# Substitutions in an antibody Fv designed against dTDP-4-amino-4,6-dideoxy-D-galactose acyltransferase

The target was dTDP-4-amino-4,6-dideoxy-D-galactose acyltransferase from Enterobacteriaceae.

Target sequence: MNNVSDSGAVVAQETDIPALRQLASAAFAQSRFRAPWYAPDASGRFYAQWIENAVRGTFDHQCLILRAASGDIRGYVSLRELNATDARIGLLAGRGAGAELMQTALNWAYARGKTTLRWRPRWATPPRLNDTYKVVRM

Starting Fv, with each chain numbered sequentially: VH: EVQLVESGGGLVQPGGSLRLSCAASGFTIELSIIHWVRQAPGKGLEWVAATDVLEGEETYADSVKGRFTISADTSKNTAYLQMNSLRAEDTAVYYCARIDELGNLYLDYWGQGTLVTVSS VL: DIQMTQSPSSLSASVGDRVTITCRASQSIRYFLAWYQQKPGKAPKLLIYSASNLQSGVPSRFSGSRSGTDFTLTISSLQPEDFATYYCQQNYVGSTFGQGTKVEIK

Backbone model:
Amino acid sequence: MNNVSDSGAVVAQETDIPALRQLASAAFAQSRFRAPWYAPDASGRFYAQWIENAVRGTFDHQCLILRAASGDIRGYVSLRELNATDARIGLLAGRGAGAELMQTALNWAYARGKTTLRWRPRWATPPRLNDTYKVVRM
Amino acid sequence: EVQLVESGGGLVQPGGSLRLSCAASGFTIELSIIHWVRQAPGKGLEWVAATDVLEGEETYADSVKGRFTISADTSKNTAYLQMNSLRAEDTAVYYCARIDELGNLYLDYWGQGTLVTVSS
Amino acid sequence: DIQMTQSPSSLSASVGDRVTITCRASQSIRYFLAWYQQKPGKAPKLLIYSASNLQSGVPSRFSGSRSGTDFTLTISSLQPEDFATYYCQQNYVGSTFGQGTKVEIK
Repeated sequence: MNNVSDSGAVVAQETDIPALRQLASAAFAQSRFRAPWYAPDASGRFYAQWIENAVRGTFDHQCLILRAASGDIRGYVSLRELNATDARIGLLAGRGAGAELMQTALNWAYARGKTTLRWRPRWATPPRLNDTYKVVRM
Repeated sequence: EVQLVESGGGLVQPGGSLRLSCAASGFTIELSIIHWVRQAPGKGLEWVAATDVLEGEETYADSVKGRFTISADTSKNTAYLQMNSLRAEDTAVYYCARIDELGNLYLDYWGQGTLVTVSS
Repeated sequence: DIQMTQSPSSLSASVGDRVTITCRASQSIRYFLAWYQQKPGKAPKLLIYSASNLQSGVPSRFSGSRSGTDFTLTISSLQPEDFATYYCQQNYVGSTFGQGTKVEIK
């Protein structure tokens, strides 16, 4: 069985927050962020705050990132433990990185003794990310 | 101007059912986690259930699992707690509370509470 | 389940006293701990989040700290309006409240 070391993912640092906020604000949107309840940019601010809190461990427990050779963030995933058996993905995004990010999340959950990993996709514009989906059981 | 208002409490016999409502204003429940917390007369706070509407997840305390169902109607901006097979030990004031829209993950606004009395 | 053991269950203190209330988690909960104040007949009010951060609008005489799995709420100079019951809550995995500490003035 493969472990986290084969994924290349690293723990996001506070210095990554500005870039992650920009990426998350553009990557996710939900129709529930509609007038008159919310301003047009509310969706972007919501997800930017989510990923920042994940990096700080003040909402999701941890944020992991994949870097391209350029040093740019190629993908990211935020994660939290829910109970003794379950963990969940908060935000997961990265063009062409979905399988790597899912494996990163599974390894993270496995290292913490979990048997179930949960996830609900939230993309604003559907890319071809066939390798990301809700996981009910490990 | 965030507000949460509970309703639907009352007197019910053991084995009966009640549905509590938590009407929200000043925010949308679609972006929040709504918690139900109860307090038996003269006792401490006991967490009952949570619905993470964004994640589509519901969690329950062991003491109510299988008897209570939490849900939400986003068109009415209202969360619900359906309580079935009620027992005397379910007698309590029931509060709904929220975690803000991704502030720090704690119950920042609470309703006034609604009393449920289960008595023969 | 993560148990939260809160102490003392009650205390009496005079205005101006320094009051300390503790909670111990049965396992690591990192900084996922909150403190609430509840006055008779009212809903609880959030005081401290993430173990040590003061909620907006809460007087600076309230503070929170963590040492391992031990968490402390301190009121540096007790005021008459601080008569209340105080609860800790973990929100790391699931959610659990401590049993409460009643603070009586006098």

All structures and binding effects were computed, and experiments might show otherwise.

## Heavy L54F, E101M and L105W

Heavy L54 (CDR-H2) had contacted target F46, W50 and R122. In CDR-H3, E101 had hydrogen-bonded to target Y38, and L105 had touched target F59. The predicted affinity conferred by L54F, E101M and L105W exceeded that of the starting Fv, and this variant became the working design.

F54 nestled among target R32, F33, F46, Y47 and W50, M101 met F46, W50 and F59, and W105 spanned F59 and R80. Fuller nonpolar coverage of this aromatic surface probably helped, although no substitution was isolated.

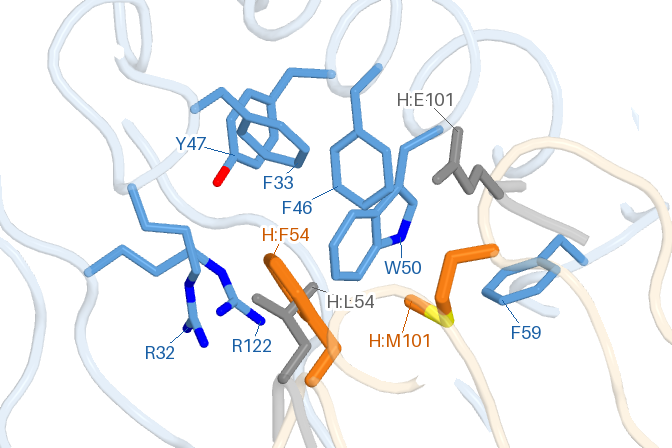
Heavy L54F and E101M, with old side chains gray and new ones orange, near target F33, F46, W50 and F59 in blue. The close-ups each come from a single predicted structure, whose polar contacts are dashed; the text counts only contacts that most of the models share.

## Heavy E57K and I99L, light N91D

Heavy E57 (CDR-H2) had touched target Y133, heavy I99 (CDR-H3) had grazed F59, and the backbone of light N91 (CDR-L3) had hydrogen-bonded to R80. With E57K, I99L and N91D, the Fv was predicted to bind far more loosely than the working design. No reliable pose emerged. A lysine near target R88 and R118 may have been repelled, but either accompanying substitution could have contributed.

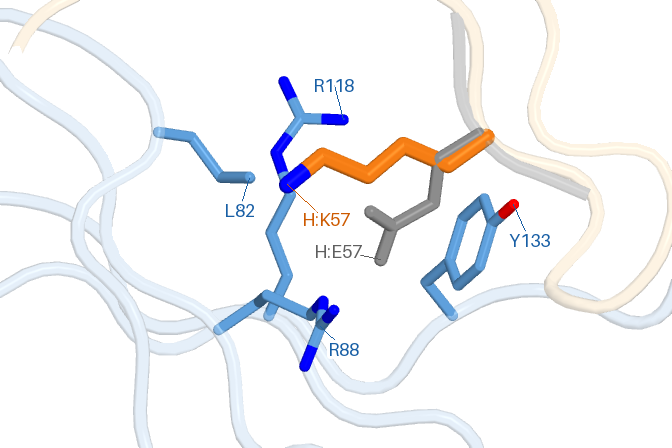
Heavy E57K, overlaid on the earlier design's pose, with target L82, R88, R118 and Y133.

## Light R30T and F32S

In CDR-L1, light R30 had hydrogen-bonded to the target H61 backbone, and F32 had rested against target G57, T58 and H61. The modelled interaction of the R30T/F32S variant lost strength against the working design. Both new residues hydrogen-bonded to the target G57 backbone, which apparently did not make up for the lost ring packing and H61 contacts.

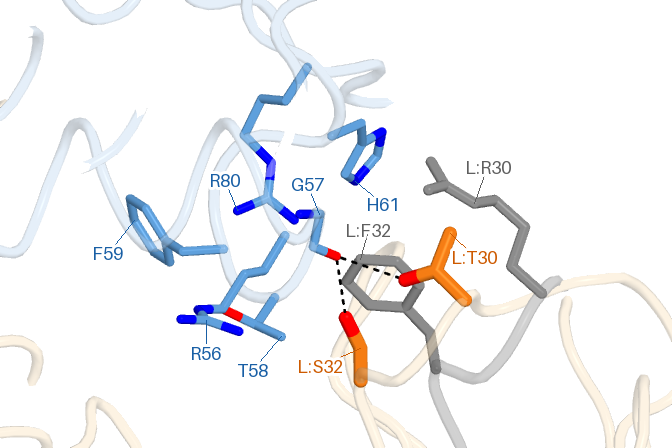
Light R30T and F32S beside target G57, T58 and H61.

## Heavy W105E

Heavy W105 had lain against target F59 and R80. The predicted affinity conferred by W105E trailed far behind that of the working design. The complex could not be modelled with confidence. Burying a carboxylate beside target F59 was probably costly, despite the nearby arginine.

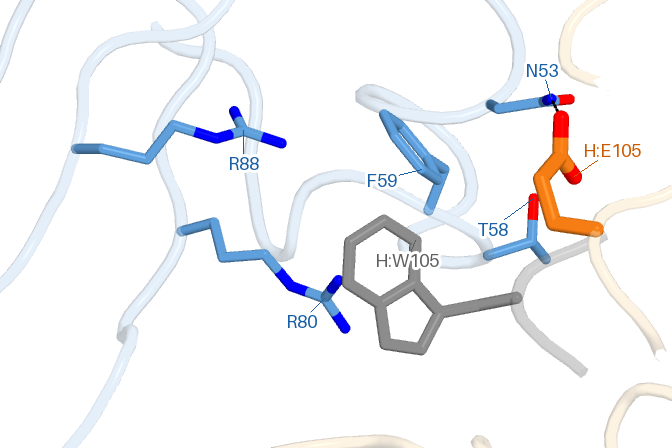
Heavy W105E with target F59 and R80.

## Light F32Y and N91V

Light F32 had covered target G57, T58 and H61, while N91 had bonded through its backbone to target R80. The F32Y/N91V variant was predicted to bind about as tightly as the working design and was not adopted. Y32 still touched target H61 and added a hydrogen bond to the G57 backbone, and V91 kept the R80 bond. Preserving the ring and the main-chain contact seemed sufficient.

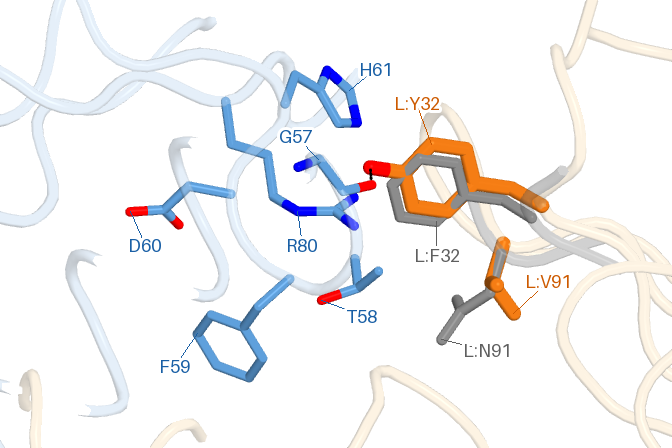
Light F32Y and N91V near target G57, H61 and R80.

## Heavy E55H, light N91Q and V93D

Heavy E55 (CDR-H2) had formed a salt bridge with target R122 and a backbone hydrogen bond to R120. In CDR-L3, light N91 had bonded to target R80, and V93 had touched E81 and N83. The computed interaction of the E55H/N91Q/V93D variant was far weaker than that of the working design. No dependable pose was found. Repulsion between light D93 and target E81 was one plausible cause, but it was not tested separately.

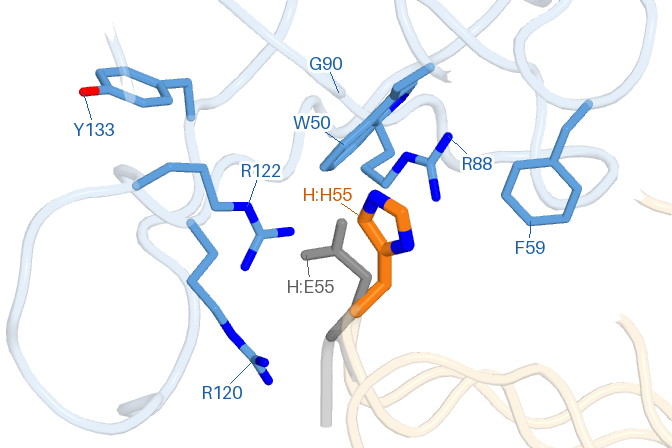
Heavy E55H with target W50, R120 and R122.

## Light Y92L

Light Y92 (CDR-L3) had leaned on target H61 and made backbone hydrogen bonds to H61 and R80. The predicted affinity conferred by Y92L fell far below that of the working design. The binding pose became uncertain. Leucine could in principle make the same backbone bonds, so a flat ring against target H61 probably mattered.

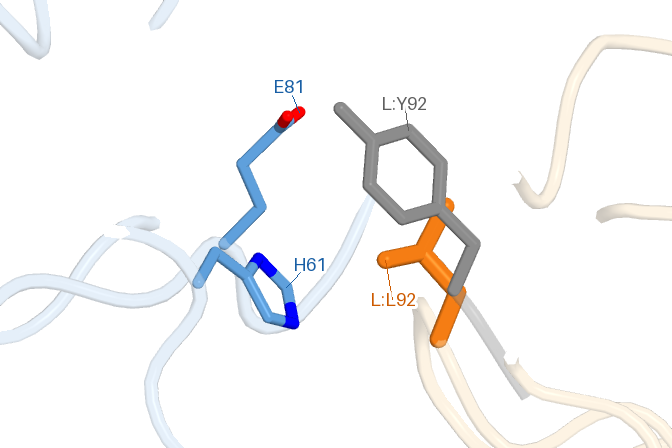
Light Y92L beside target H61 and E81.

## Heavy E55M, light Y92F

Heavy E55 had engaged target R120 and R122, and light Y92 had engaged H61 and R80. E55M and Y92F together gave a tighter predicted binder than the working design, and both were carried forward.

M55 gave up its arginine contacts and settled against target W50, while heavy E57 reached target L82 and R88. Light F92 kept both kinds of contact with target H61, suggesting that the hydroxyl was dispensable. Nonpolar packing may have outweighed the lost salt bridge, though the two substitutions were not separated.

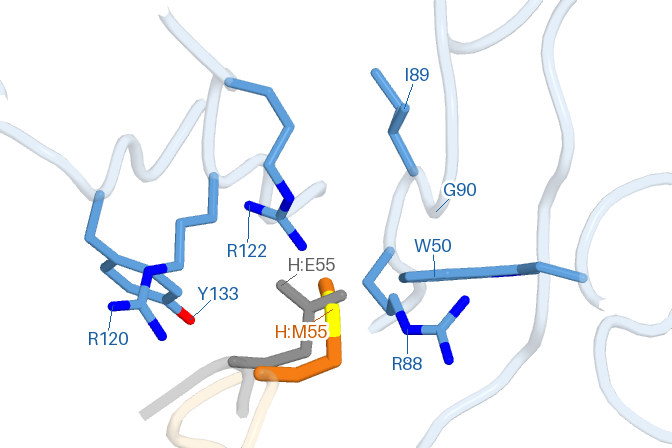
Heavy E55M among target W50, R88, G90 and R122.

## Heavy T28S

Heavy T28 (CDR-H1) had touched target Y38. The modelled interaction of the T28S variant roughly kept the strength of the working design, which was retained. S28 maintained the contact and added a backbone hydrogen bond to Y38, so the threonine methyl group probably contributed little.

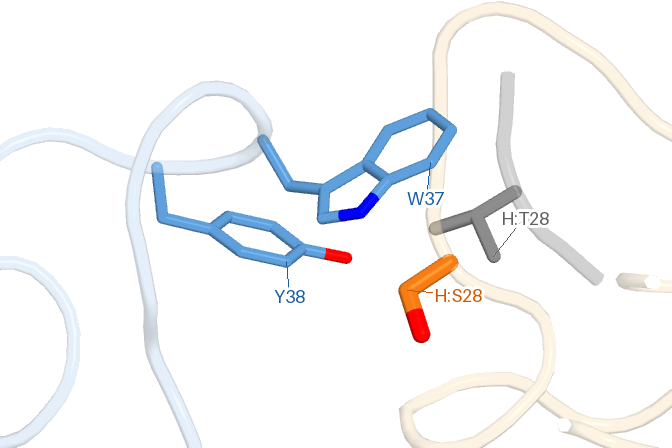
Heavy T28S near target W37 and Y38.

## Heavy D52E

Heavy D52 (CDR-H2) had only skimmed target F59 and R88. The predicted affinity conferred by D52E exceeded that of the working design, and the substitution was kept. E52 formed a salt bridge with target R88, presumably because the extra methylene brought its charge within reach. Heavy E57 shifted to a salt bridge with target R118, and the heavy E58 backbone also bonded to R118.

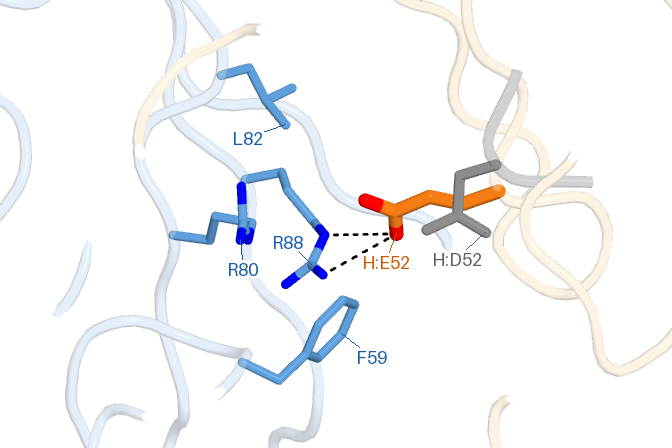
Heavy D52E with target F59, R80, L82 and R88.

## Heavy I99T

Heavy I99 had made no persistent target contact in the working design. I99T yielded a tighter predicted binder and was adopted. T99 also stayed clear of the target, but heavy L102 gained packing against target W50 and F59 and a backbone hydrogen bond to N53. The effect was probably indirect, through the shape of CDR-H3.

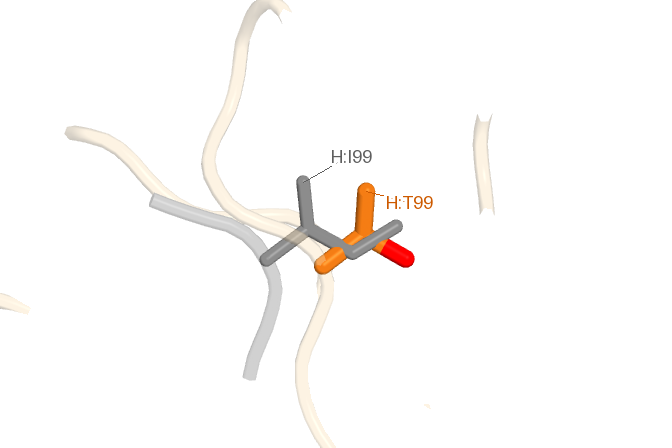
Heavy I99T, with no target residue close enough to be drawn.

## Heavy F54I

Heavy F54 had contacted target R32, F33, F46, Y47, W50 and W123. The computed interaction of the F54I variant was about as strong as that of the working design, so F54 stayed. I54 touched only target F33 and F46, and heavy L102 lost its W50 and F59 packing. The contacts did not explain why these losses were tolerated.

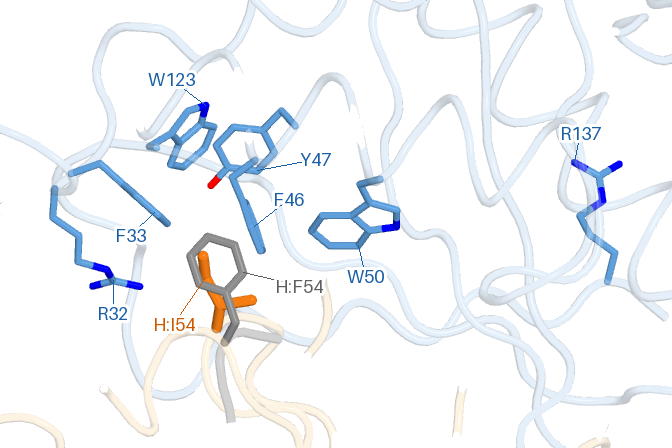
Heavy F54I amid target F33, F46, Y47, W50 and W123.

## Heavy M101P and W105A

Heavy M101 had lain against target F46, W50 and F59, and W105 against F59 and R80. The predicted affinity conferred by M101P and W105A roughly equalled that of the working design, and neither was kept.

P101 touched target F59 and made a backbone hydrogen bond to N53, while heavy L102 lost its own. A105 hardly reached the target. Proline may have compensated by stiffening the loop. The tolerance of alanine here suggested that W105E had suffered more from added charge than from lost bulk.

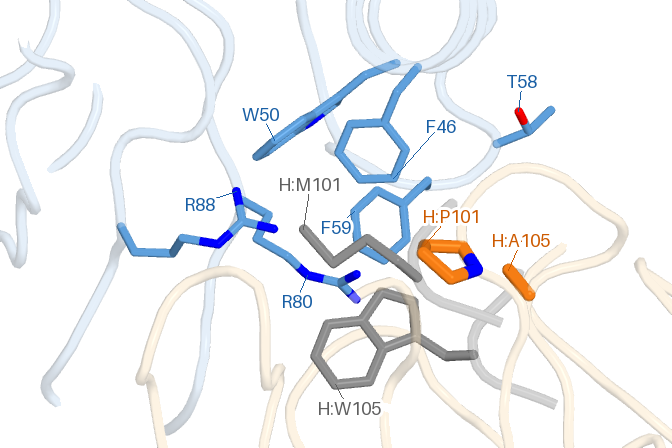
Heavy M101P and W105A with target F46, W50, F59 and R80.

## Heavy G56A, light R30M

The heavy G56 backbone (CDR-H2) had hydrogen-bonded to target R120, and light R30 had both touched target H61 and bonded to its backbone. The G56A/R30M variant was a looser predicted binder than the working design and was discarded. A56 only brushed target R120, and M30 lay against G57. Both hydrogen bonds disappeared, and either loss could have been responsible.

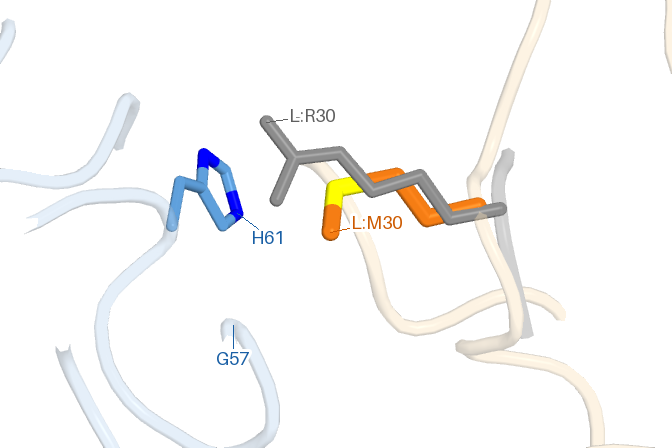
Light R30M beside target G57 and H61.

## Heavy E30W and E52W

Heavy E30 (CDR-H1) and E52 had formed salt bridges with target R32 and R88, respectively. The modelled interaction of the E30W/E52W variant lost strength against the working design, which remained unchanged. W30 contacted target R32, F33 and Y38, and W52 met W50 and F59. Heavy E57 took over the R88 salt bridge, but E57 and E58 both left target R118. The added packing apparently did not repay the disrupted charge network.

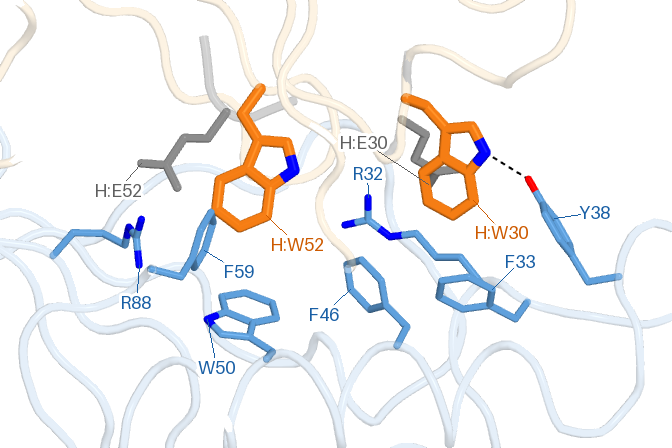
Heavy E30W and E52W with target R32, Y38, W50, F59 and R88.

## Final design

The best design carried heavy D52E, L54F, E55M, I99T, E101M and L105W, together with light Y92F. It had a confidently modelled interface and was predicted to bind far better than the starting Fv.

Final sequence: VH: EVQLVESGGGLVQPGGSLRLSCAASGFTIELSIIHWVRQAPGKGLEWVAATEVFMGEETYADSVKGRFTISADTSKNTAYLQMNSLRAEDTAVYYCARTDMLGNWYLDYWGQGTLVTVSS VL: DIQMTQSPSSLSASVGDRVTITCRASQSIRYFLAWYQQKPGKAPKLLIYSASNLQSGVPSRFSGSRSGTDFTLTISSLQPEDFATYYCQQNFVGSTFGQGTKVEIK

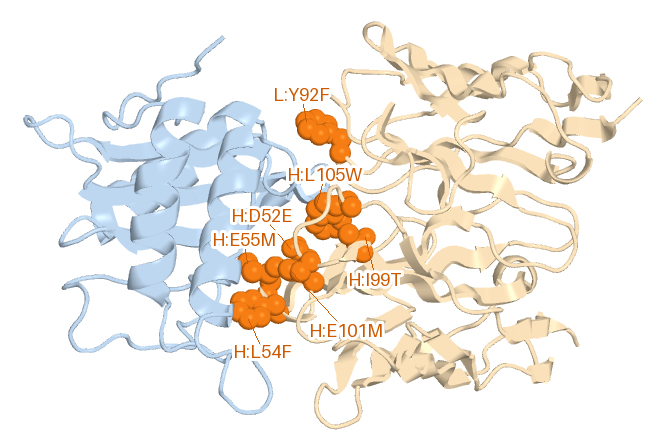
The whole final complex, with the target pale blue, the binder pale orange and side chains differing from the start as orange spheres.

## What the predictions favored

The predictions favored nonpolar side chains at heavy 54, 55, 101 and 102, covering the target's helical F46 and W50 and the loop residues F33 and F59. Maximal bulk was unnecessary, since heavy F54I and the M101P/W105A pair were tolerated. Around this patch, heavy glutamates 30, 52 and 57 paired with target R32, R88 and R118/R120. Threonine was preferred to isoleucine at heavy 99, away from the target.

On the light chain, the favored arrangement placed aromatic rings at 32 and 92 against target H61, with R30 bonding to the H61 backbone and the CDR-L3 main chain bonding to target R80 and L82.

The clearest substitutions to avoid were glutamate at heavy 105 and leucine at light 92. Replacing heavy E30, E52, G56 or E57, replacing light R30, shrinking light F32 and placing aspartate at light 93 also accompanied weaker predicted binding, although each was tested only in combination.